# A nanobody against a Panicoideae UBA domain-containing protein

The binder covers a mostly helical surface of its target, a UBA domain-containing protein from the Panicoideae grasses. Exposed tyrosines and a leucine form a hydrophobic patch, bordered by polar and acidic side chains.

Target sequence: MVMYLRHPDAASKLLSSGFSLEDCTSRAQRLFKDDNHMLYSALTLLRQNIEIRQSFMTLEESYARGYIEYELKDSGML

Starting nanobody (VHH): QVQLVESGGGLVQAEGSLRLSCLVSGDIGSIYFIGWYRQAPGKQREFVARIFSNDKIFYADSVRGRFTISKDNSKKTLYLQMGSLQPEDTAVYYCRLFSRGIYWGQGTQVTVSS

In silico complex, binder last:
Amino acid sequence: MVMYLRHPDAASKLLSSGFSLEDCTSRAQRLFKDDNHMLYSALTLLRQNIEIRQSFMTLEESYARGYIEYELKDSGML
Amino acid sequence: QVQLVESGGGLVQAEGSLRLSCLVSGDIGSIYFIGWYRQAPGKQREFVARIFSNDKIFYADSVRGRFTISKDNSKKTLYLQMGSLQPEDTAVYYCRLFSRGIYWGQGTQVTVSS
């Protein structure tokens, strides 16, 4: 309960810079802006997987899109 | 041509320690990150630890403080030092590399008995 209902993304962002869902969303919107299907899939993956958010935000933008495409292909849920 | 070969798994008693190795070979190009994942029977594969080319390290909360990831570039080997092992750590452990693509090793079994 506590981790989701009152775990403000802003507070996590202050404690763990670069990992907020808000920052991930902004980056994904820039990287996938011309592909709405891919953007939706990327946002779903990022919302569900904190370690993928960590990698997505740690990688340089030039590699971050490709990384997400590989994770989607690899079915990050398995 | 990229190969990841895990080793060092085995049977260990609770509170014990084990060190896993992942040997990386082939034409891998630039490494962006390499890490460990695990999969227990009947469960989804989960992240354990990751080290990036800039040496930034992340751990899953369930292993933080007990496991230590490290690498030896001269041996092209990734390590996972696992301490304070519990039965819940029982799983097949996989090495995973992001370089020219994403690559997986074959896995090594770790079994922690009570």

Residues are numbered sequentially along each chain, with no antibody numbering scheme. All structures and reported effects on binding come from computation, and none is measured.

In the starting model, binder Y32, F33, F98 and I102 cover the patch formed by target L59, Y63, Y67 and Y70. On one side, binder F47, R50, F52 and F58 meet target E51, Q54, S55, T58 and F19. On the other, binder R96 forms salt bridges with target E71 and D74, and binder W104 hydrogen-bonds to D74.

Each step mutates the parent, meaning the best design so far, and is compared with it. Mutations are always in the binder.

## Step 1: I102→M

I102→M, in CDR3, comes out far ahead in the prediction. Both side chains pack against target Y67 and Y70. Elsewhere, binder F58 gains contact with target T58, and binder Y32 loses its hydrogen bond to target Y63. These changes hardly explain so large a gain, though unbranched, flexible methionine may fit the two rings better than isoleucine. M102 is carried forward.

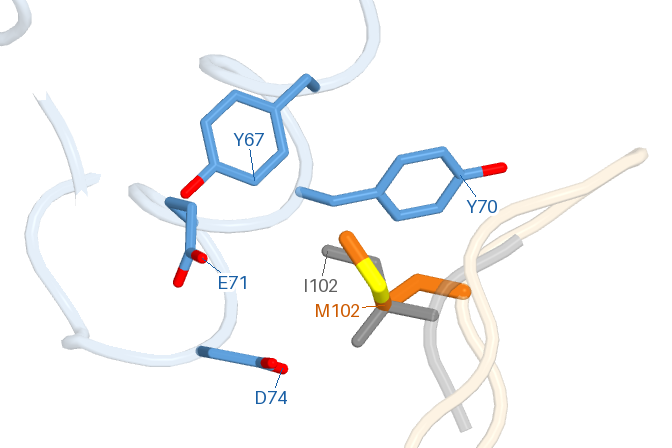
I102→M beside target Y67, Y70, E71 and D74, with the old side chain gray, the new one orange and target residues blue. In every panel, a dashed line is a polar contact in that particular model; the text goes by what most predictions agree on, which may be fewer bonds.

## Step 2: F33→D

F33→D, in CDR1, is computed to be strongly unfavorable. The parent's phenylalanine rests on target Y67, whereas the variant has no reliable pose from which to read contacts. Removing a ring and placing a charge against a hydrophobic patch is a likely cause. F33 stays.

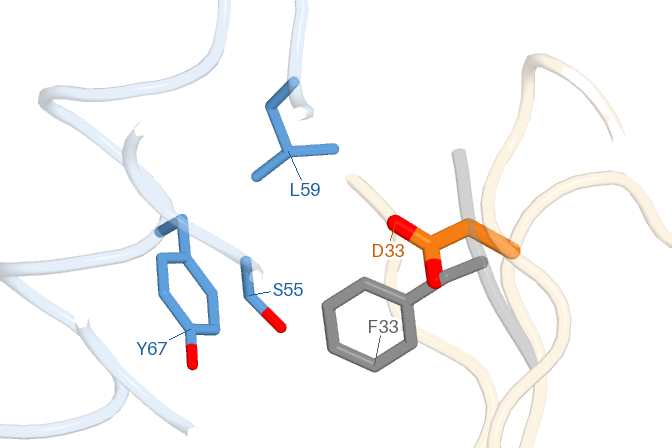
F33→D near target S55, L59 and Y67, with the variant laid onto the parent's pose.

## Step 3: R50→S

With R50→S in CDR2, the design ranks far lower. Arginine hydrogen-bonds to target S55 and to the backbone of target E51, while the serine variant cannot be placed with confidence. Serine is polar too, but is probably too short to reach these partners. The parent keeps R50.

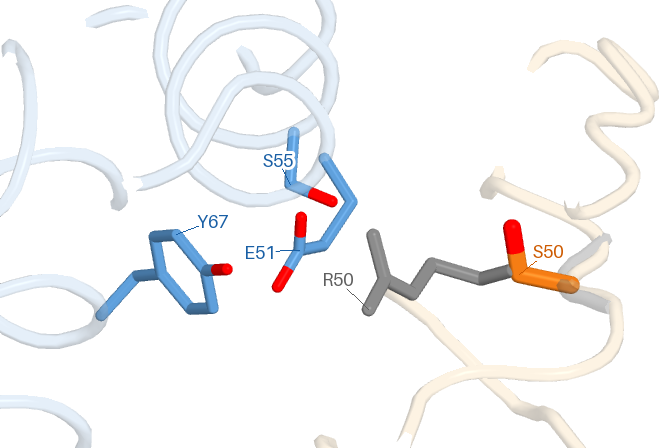
R50→S, overlaid on the parent's pose, with target E51, S55 and Y67.

## Step 4: M102→S

M102→S falls behind in the prediction. Methionine lies against both target Y67 and Y70, but serine touches only Y70, and the hydrogen bond from binder W104 to target D74 also disappears. A small polar residue seems to leave the tyrosines poorly covered, so M102 is retained.

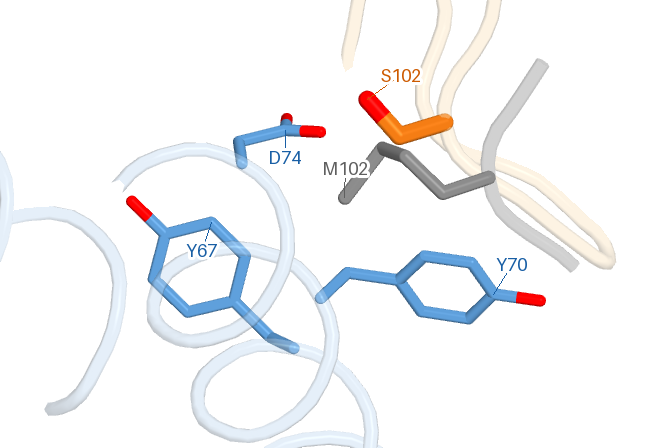
M102→S next to target Y67, Y70 and D74.

## Step 5: F98→M

The CDR3 mutation F98→M ranks lower than the parent. Phenylalanine spans target L59, Y67 and Y70, while methionine holds on to Y67 alone. Binder W104 again loses its bond to target D74. Hydrophobicity by itself appears insufficient here, and a broad, flat ring may be what bridges the patch. F98 remains.

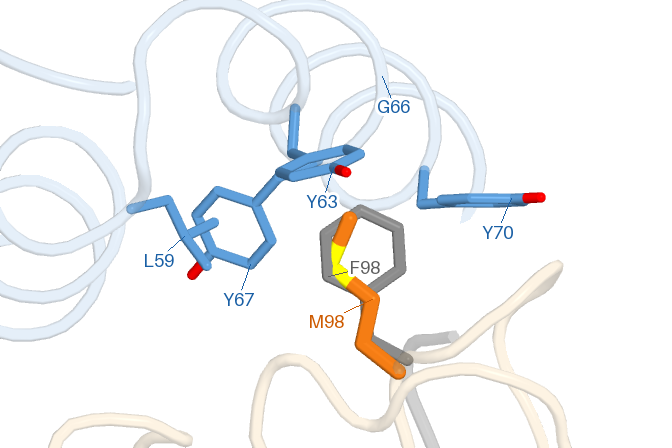
F98→M among target L59, Y63, G66, Y67 and Y70.

## Step 6: R50→G

R50→G puts the design far behind in the prediction. Glycine has no side chain to replace arginine's hydrogen bonds with target E51 and S55, and the model gives no dependable pose. As with serine, lost reach is a plausible cause, perhaps compounded by a looser backbone. The parent is unchanged.

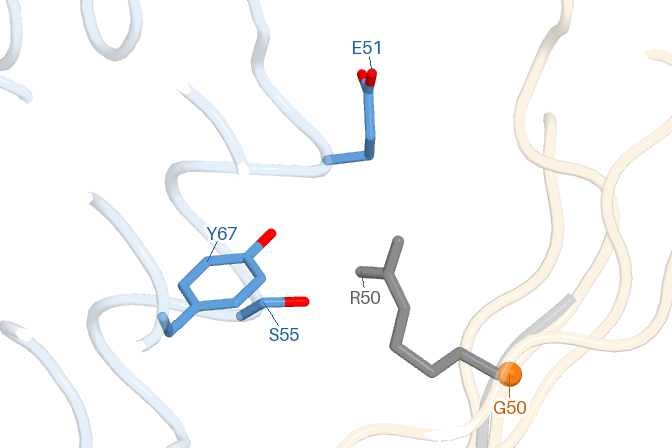
R50→G with target E51, S55 and Y67, the variant superimposed on the parent's pose.

## Step 7: R50→F and F52→L

Together, the CDR2 mutations R50→F and F52→L are computed to be highly unfavorable. In the parent, R50 bonds to target E51 and S55, and F52 lies across target S55, T58 and L59. The variant's placement is uncertain. Phenylalanine cannot supply arginine's hydrogen bonds, and leucine offers less surface than a ring, but their shares of the loss cannot be separated. Neither is kept.

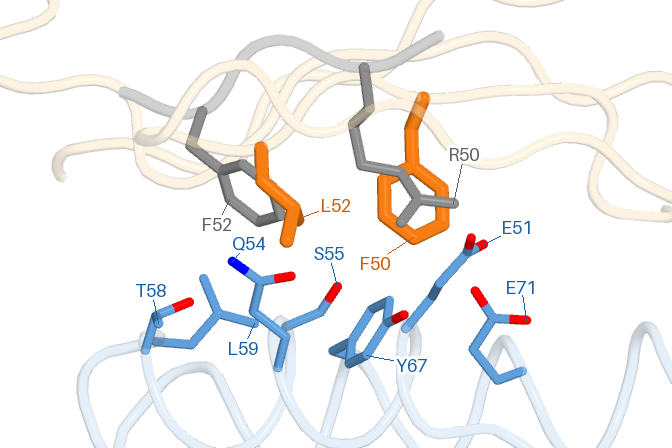
R50→F and F52→L with target E51, Q54, S55, T58, L59, Y67 and E71.

## Step 8: R50→Q and G101→F

The design carrying R50→Q and G101→F ranks lower. Glutamine preserves the hydrogen bond to target S55 but loses the one to the E51 backbone. In CDR3, F101 only grazes target Y70, as glycine did, so the added ring finds little to pack against.

Target D74 also changes partners, losing binder R96 and W104 and gaining a salt bridge with binder R45. That rearrangement may contribute, although this step alone cannot assign the loss to either mutation. Both are dropped.

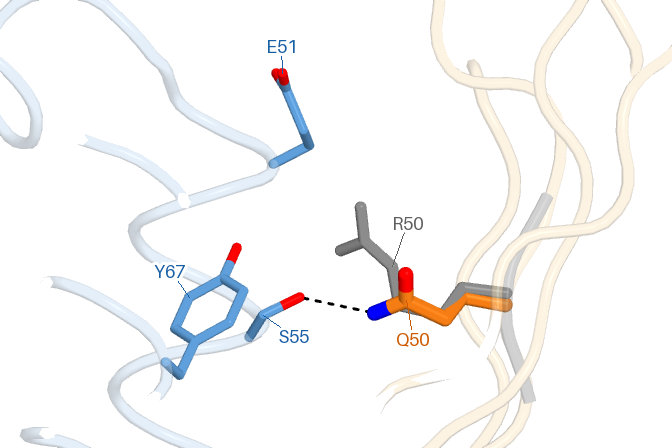
R50→Q beside target E51, S55 and Y67.

## Step 9: M102→A

M102→A is computed to be unfavorable. Like serine, alanine keeps contact with target Y70 and gives up Y67. Since alanine is nonpolar, the shared result points to short length more than polarity. Touching both rings is not the whole story, however, because isoleucine also does so and ranks far below methionine. M102 stays.

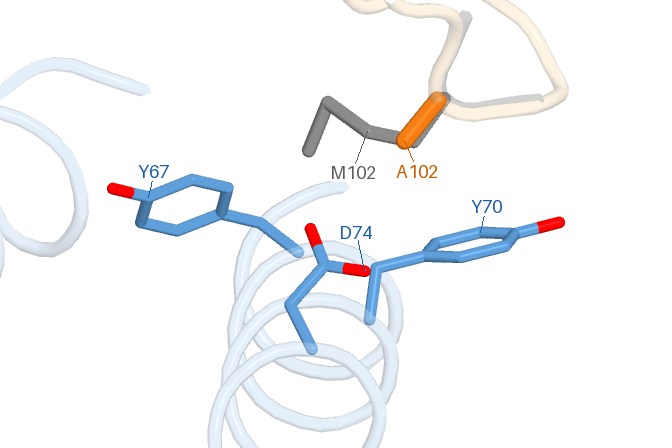
M102→A alongside target Y67, Y70 and D74.

## Step 10: F98→V and M102→K

Combining F98→V with M102→K leaves the design far behind in the prediction. Valine merely brushes target Y67 and Y70, where phenylalanine packed against both and against L59. Lysine leaves Y67 but packs on target Y70 and D74, bonds to Y70 through its backbone, and forms salt bridges with target E71 and D74.

The pose shifts. Binder Y32 gains contacts with target L59, G66 and Y67, while binder F47 and R50 lose theirs with target E51 and S55. The new salt bridges apparently do not make up for the lost packing and hydrogen bonds, though neither mutation is isolated. The parent stands.

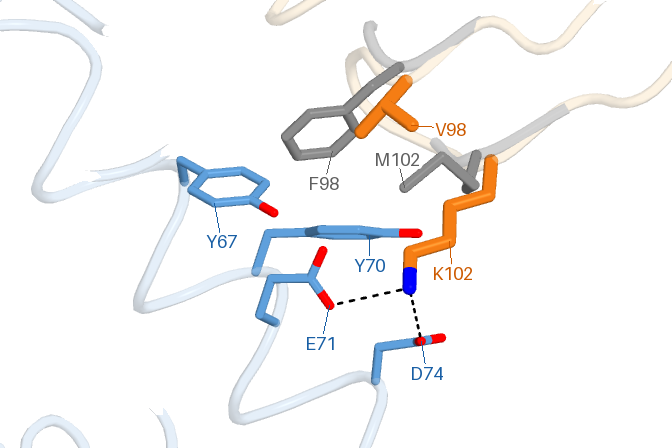
F98→V and M102→K with target Y67, Y70, E71 and D74, the parent laid onto the new pose.

## Step 11: Y32→S

Y32→S, in CDR1, leaves the prediction about level. Tyrosine packs against target Y63, whereas serine makes only glancing contact with Y63 and L59. Binder F98 now reaches Y63 and may compensate. The ring at position 32 looks dispensable, but with no gain the parent keeps Y32.

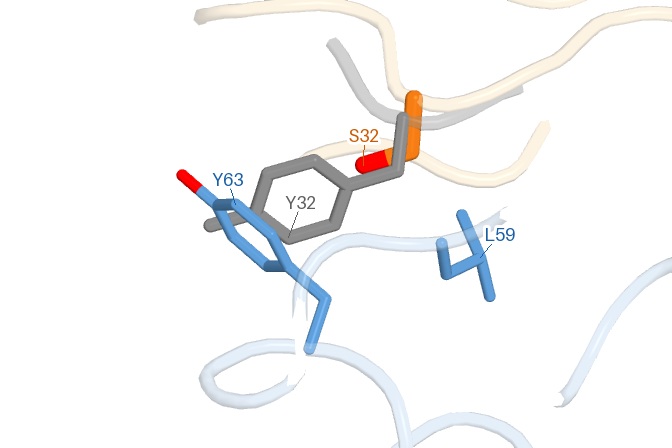
Y32→S near target L59 and Y63.

## Step 12: K56→M and R100→I

K56→M in CDR2 and R100→I in CDR3 together rank below the parent. Lysine only skims target F19 and T58, while methionine, in a shifted pose, packs against target M3, L5 and T58. Position 100 stays at the fringe of target Y70 with either side chain.

The added packing does not explain the decline. Removing two positive charges near an acidic surface might matter, as might the shift, but neither mutation can be singled out. Neither is carried forward.

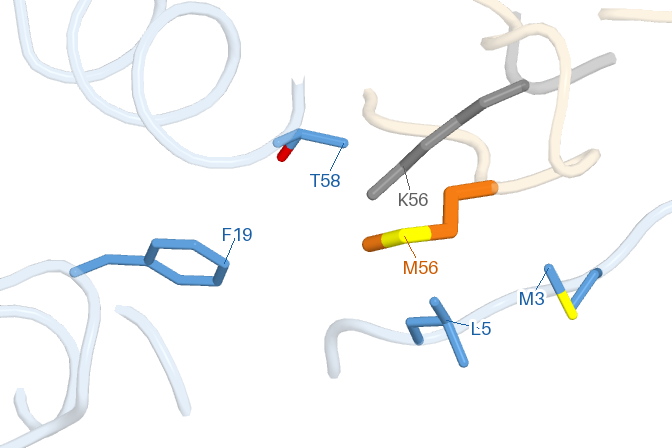
K56→M with target M3, L5, F19 and T58.

## Step 13: Y32→F

The design with Y32→F ranks about the same as the parent. Phenylalanine packs on target Y63 just as tyrosine does, and binder F58 loses contact with target F19. The tyrosine hydroxyl has had no bond to Y63 since step 1, which may be why removing it matters little. Y32 remains.

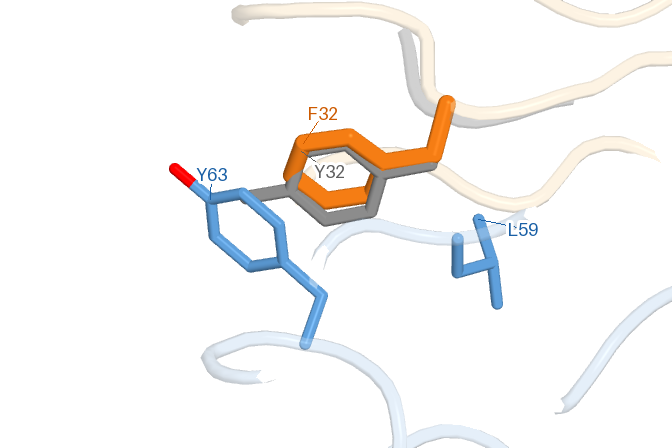
Y32→F beside target L59 and Y63.

## Step 14: K56→W

K56→W is computed to be roughly neutral. In place of lysine's light touch on target F19 and T58, tryptophan packs against target A10. The pose moves, binder R64 forms a salt bridge with target D9, and binder F98 reaches target Y63. As in step 12, new contacts toward the target's N-terminus bring no net benefit. K56 stays.

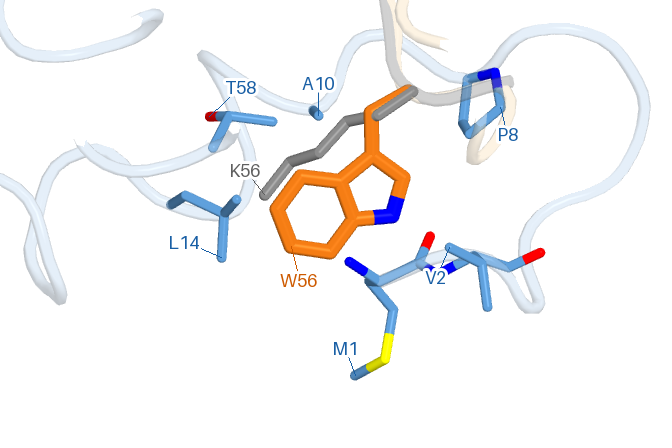
K56→W with target M1, V2, P8, A10, L14 and T58, the parent overlaid on the new pose.

## Step 15: F98→R

F98→R comes out about even in the prediction. Arginine keeps the packing on target Y67, gives up L59 and Y70, and forms salt bridges with target E71 and D74. The pose shifts much as in step 10: binder Y32 settles on target L59, G66 and Y67, and binder F47 and R50 release target E51 and S55.

This looks like an even trade. Arginine's long side chain and flat, charged tip may let it cover a ring while reaching the acids, which methionine cannot do. The parent retains F98.

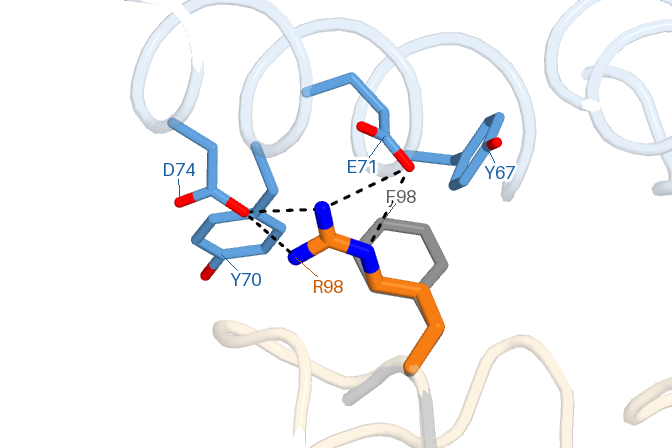
F98→R with target Y67, Y70, E71 and D74, the parent superimposed on the new pose.

## Step 16: R50→Q

On its own, R50→Q ranks level with the parent. Glutamine keeps the hydrogen bond to target S55 and loses the one to the E51 backbone, while binder F58 slips off target T58. A polar side chain long enough to reach S55 thus seems sufficient, even without a charge.

The result also suggests that the loss in step 8 comes from G101→F, alone or in combination with the glutamine. R50 stays in the parent.

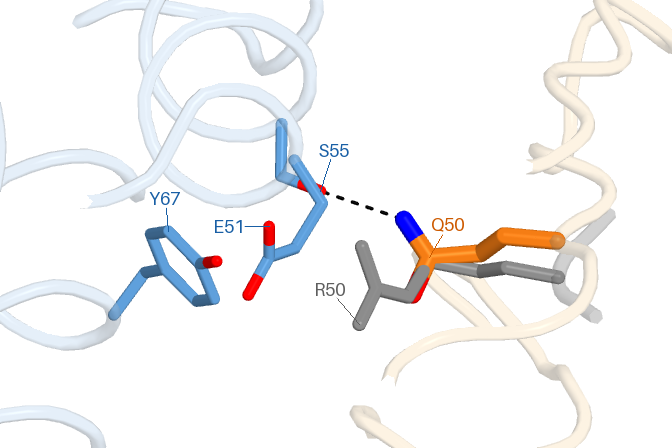
R50→Q facing target E51, S55 and Y67.

## Step 17: Y32→P and F58→L

The pair Y32→P and F58→L comes out ahead in the prediction. Proline packs on target Y63, as tyrosine did. Leucine, in CDR2, keeps target Q54 but lets go of F19 and T58. Binder K56 now packs on target T58, and binder F98 extends to target Y63. Binder R50 trades its bond to the target E51 backbone for one to Y67, and binder W104 loses target D74.

Proline may stiffen CDR1, and the smaller leucine may let its neighbors settle closer, but neither can be credited separately. Both mutations enter the parent.

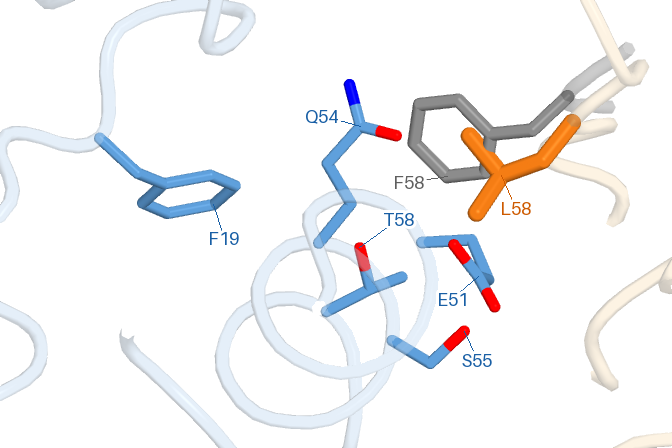
F58→L with target F19, E51, Q54, S55 and T58.

## Step 18: R50→K

R50→K is computed to be favorable. In this parent, arginine hydrogen-bonds to target S55 and Y67. Lysine keeps S55, gives up Y67, and both packs against target E51 and forms a salt bridge with it. It has the polar reach that arginine and glutamine share, and its compact charged tip seems better placed to meet the carboxylate. K50 is carried forward.

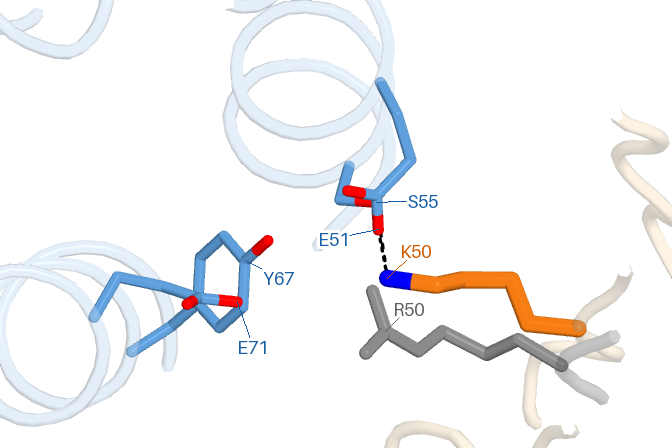
R50→K among target E51, S55, Y67 and E71.

## Step 19: F98→I

With F98→I, the design ranks far lower. Phenylalanine now spans target L59, Y63, Y67 and Y70, whereas isoleucine retains only Y67 and Y70, and the pose shifts. Like methionine and valine, it appears unable to cover the patch, and it has no charge to compensate as arginine may. F98 is kept.

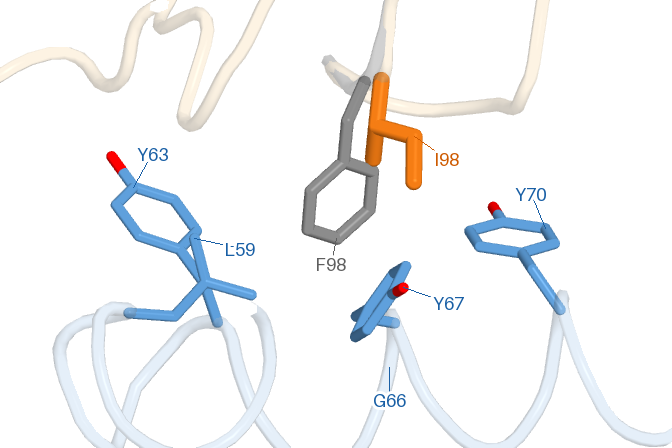
F98→I with target L59, Y63, G66, Y67 and Y70.

## The resulting design

The best design is the one from step 18, carrying Y32→P, R50→K, F58→L and I102→M. It comes out far ahead of the start in the prediction, and its interface is modelled with confidence. That model also shows hydrogen bonds from binder framework residue Y37 to target E51, and from the backbone of binder R100 to target Y70.

Final sequence: QVQLVESGGGLVQAEGSLRLSCLVSGDIGSIPFIGWYRQAPGKQREFVAKIFSNDKILYADSVRGRFTISKDNSKKTLYLQMGSLQPEDTAVYYCRLFSRGMYWGQGTQVTVSS

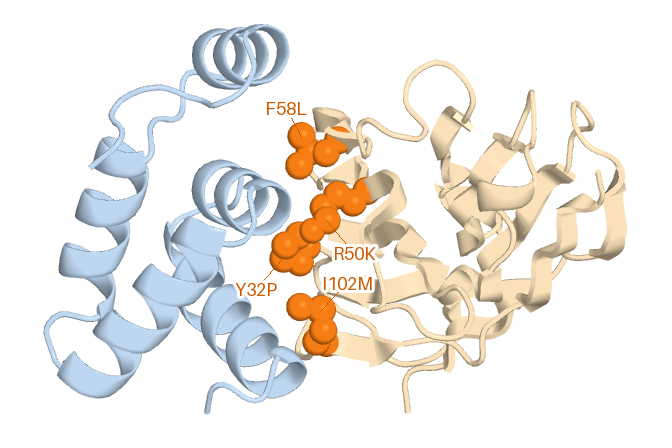
The whole final complex, with the target pale blue, the binder pale orange and side chains that differ from the start as orange spheres.

## What this target wants from a binder

The predictions favor broad hydrophobic cover of target L59, Y63, Y67 and Y70. In this binder that means phenylalanine at positions 33 and 98, and methionine at 102, which outranks isoleucine, serine and alanine. Arginine at 98 only breaks even, in a different pose.

At target E51 and S55, they favor a long hydrogen-bond donor at binder position 50, with lysine best and arginine or glutamine workable. Binder F52 on target S55, T58 and L59, and binder R96 against target E71 and D74, persist in the final interface, though neither is tested alone. Binder position 32 is tolerant, and proline there is favorable together with leucine at 58.

The predictions argue against aspartate at binder position 33, very short residues at 50 or 102, and aliphatic replacements for F98. Reaching toward the target's N-terminus from position 56 shows no predicted benefit, nor do extra salt bridges to target E71 and D74 when they come at the cost of packing on the tyrosines and the hold on E51 and S55.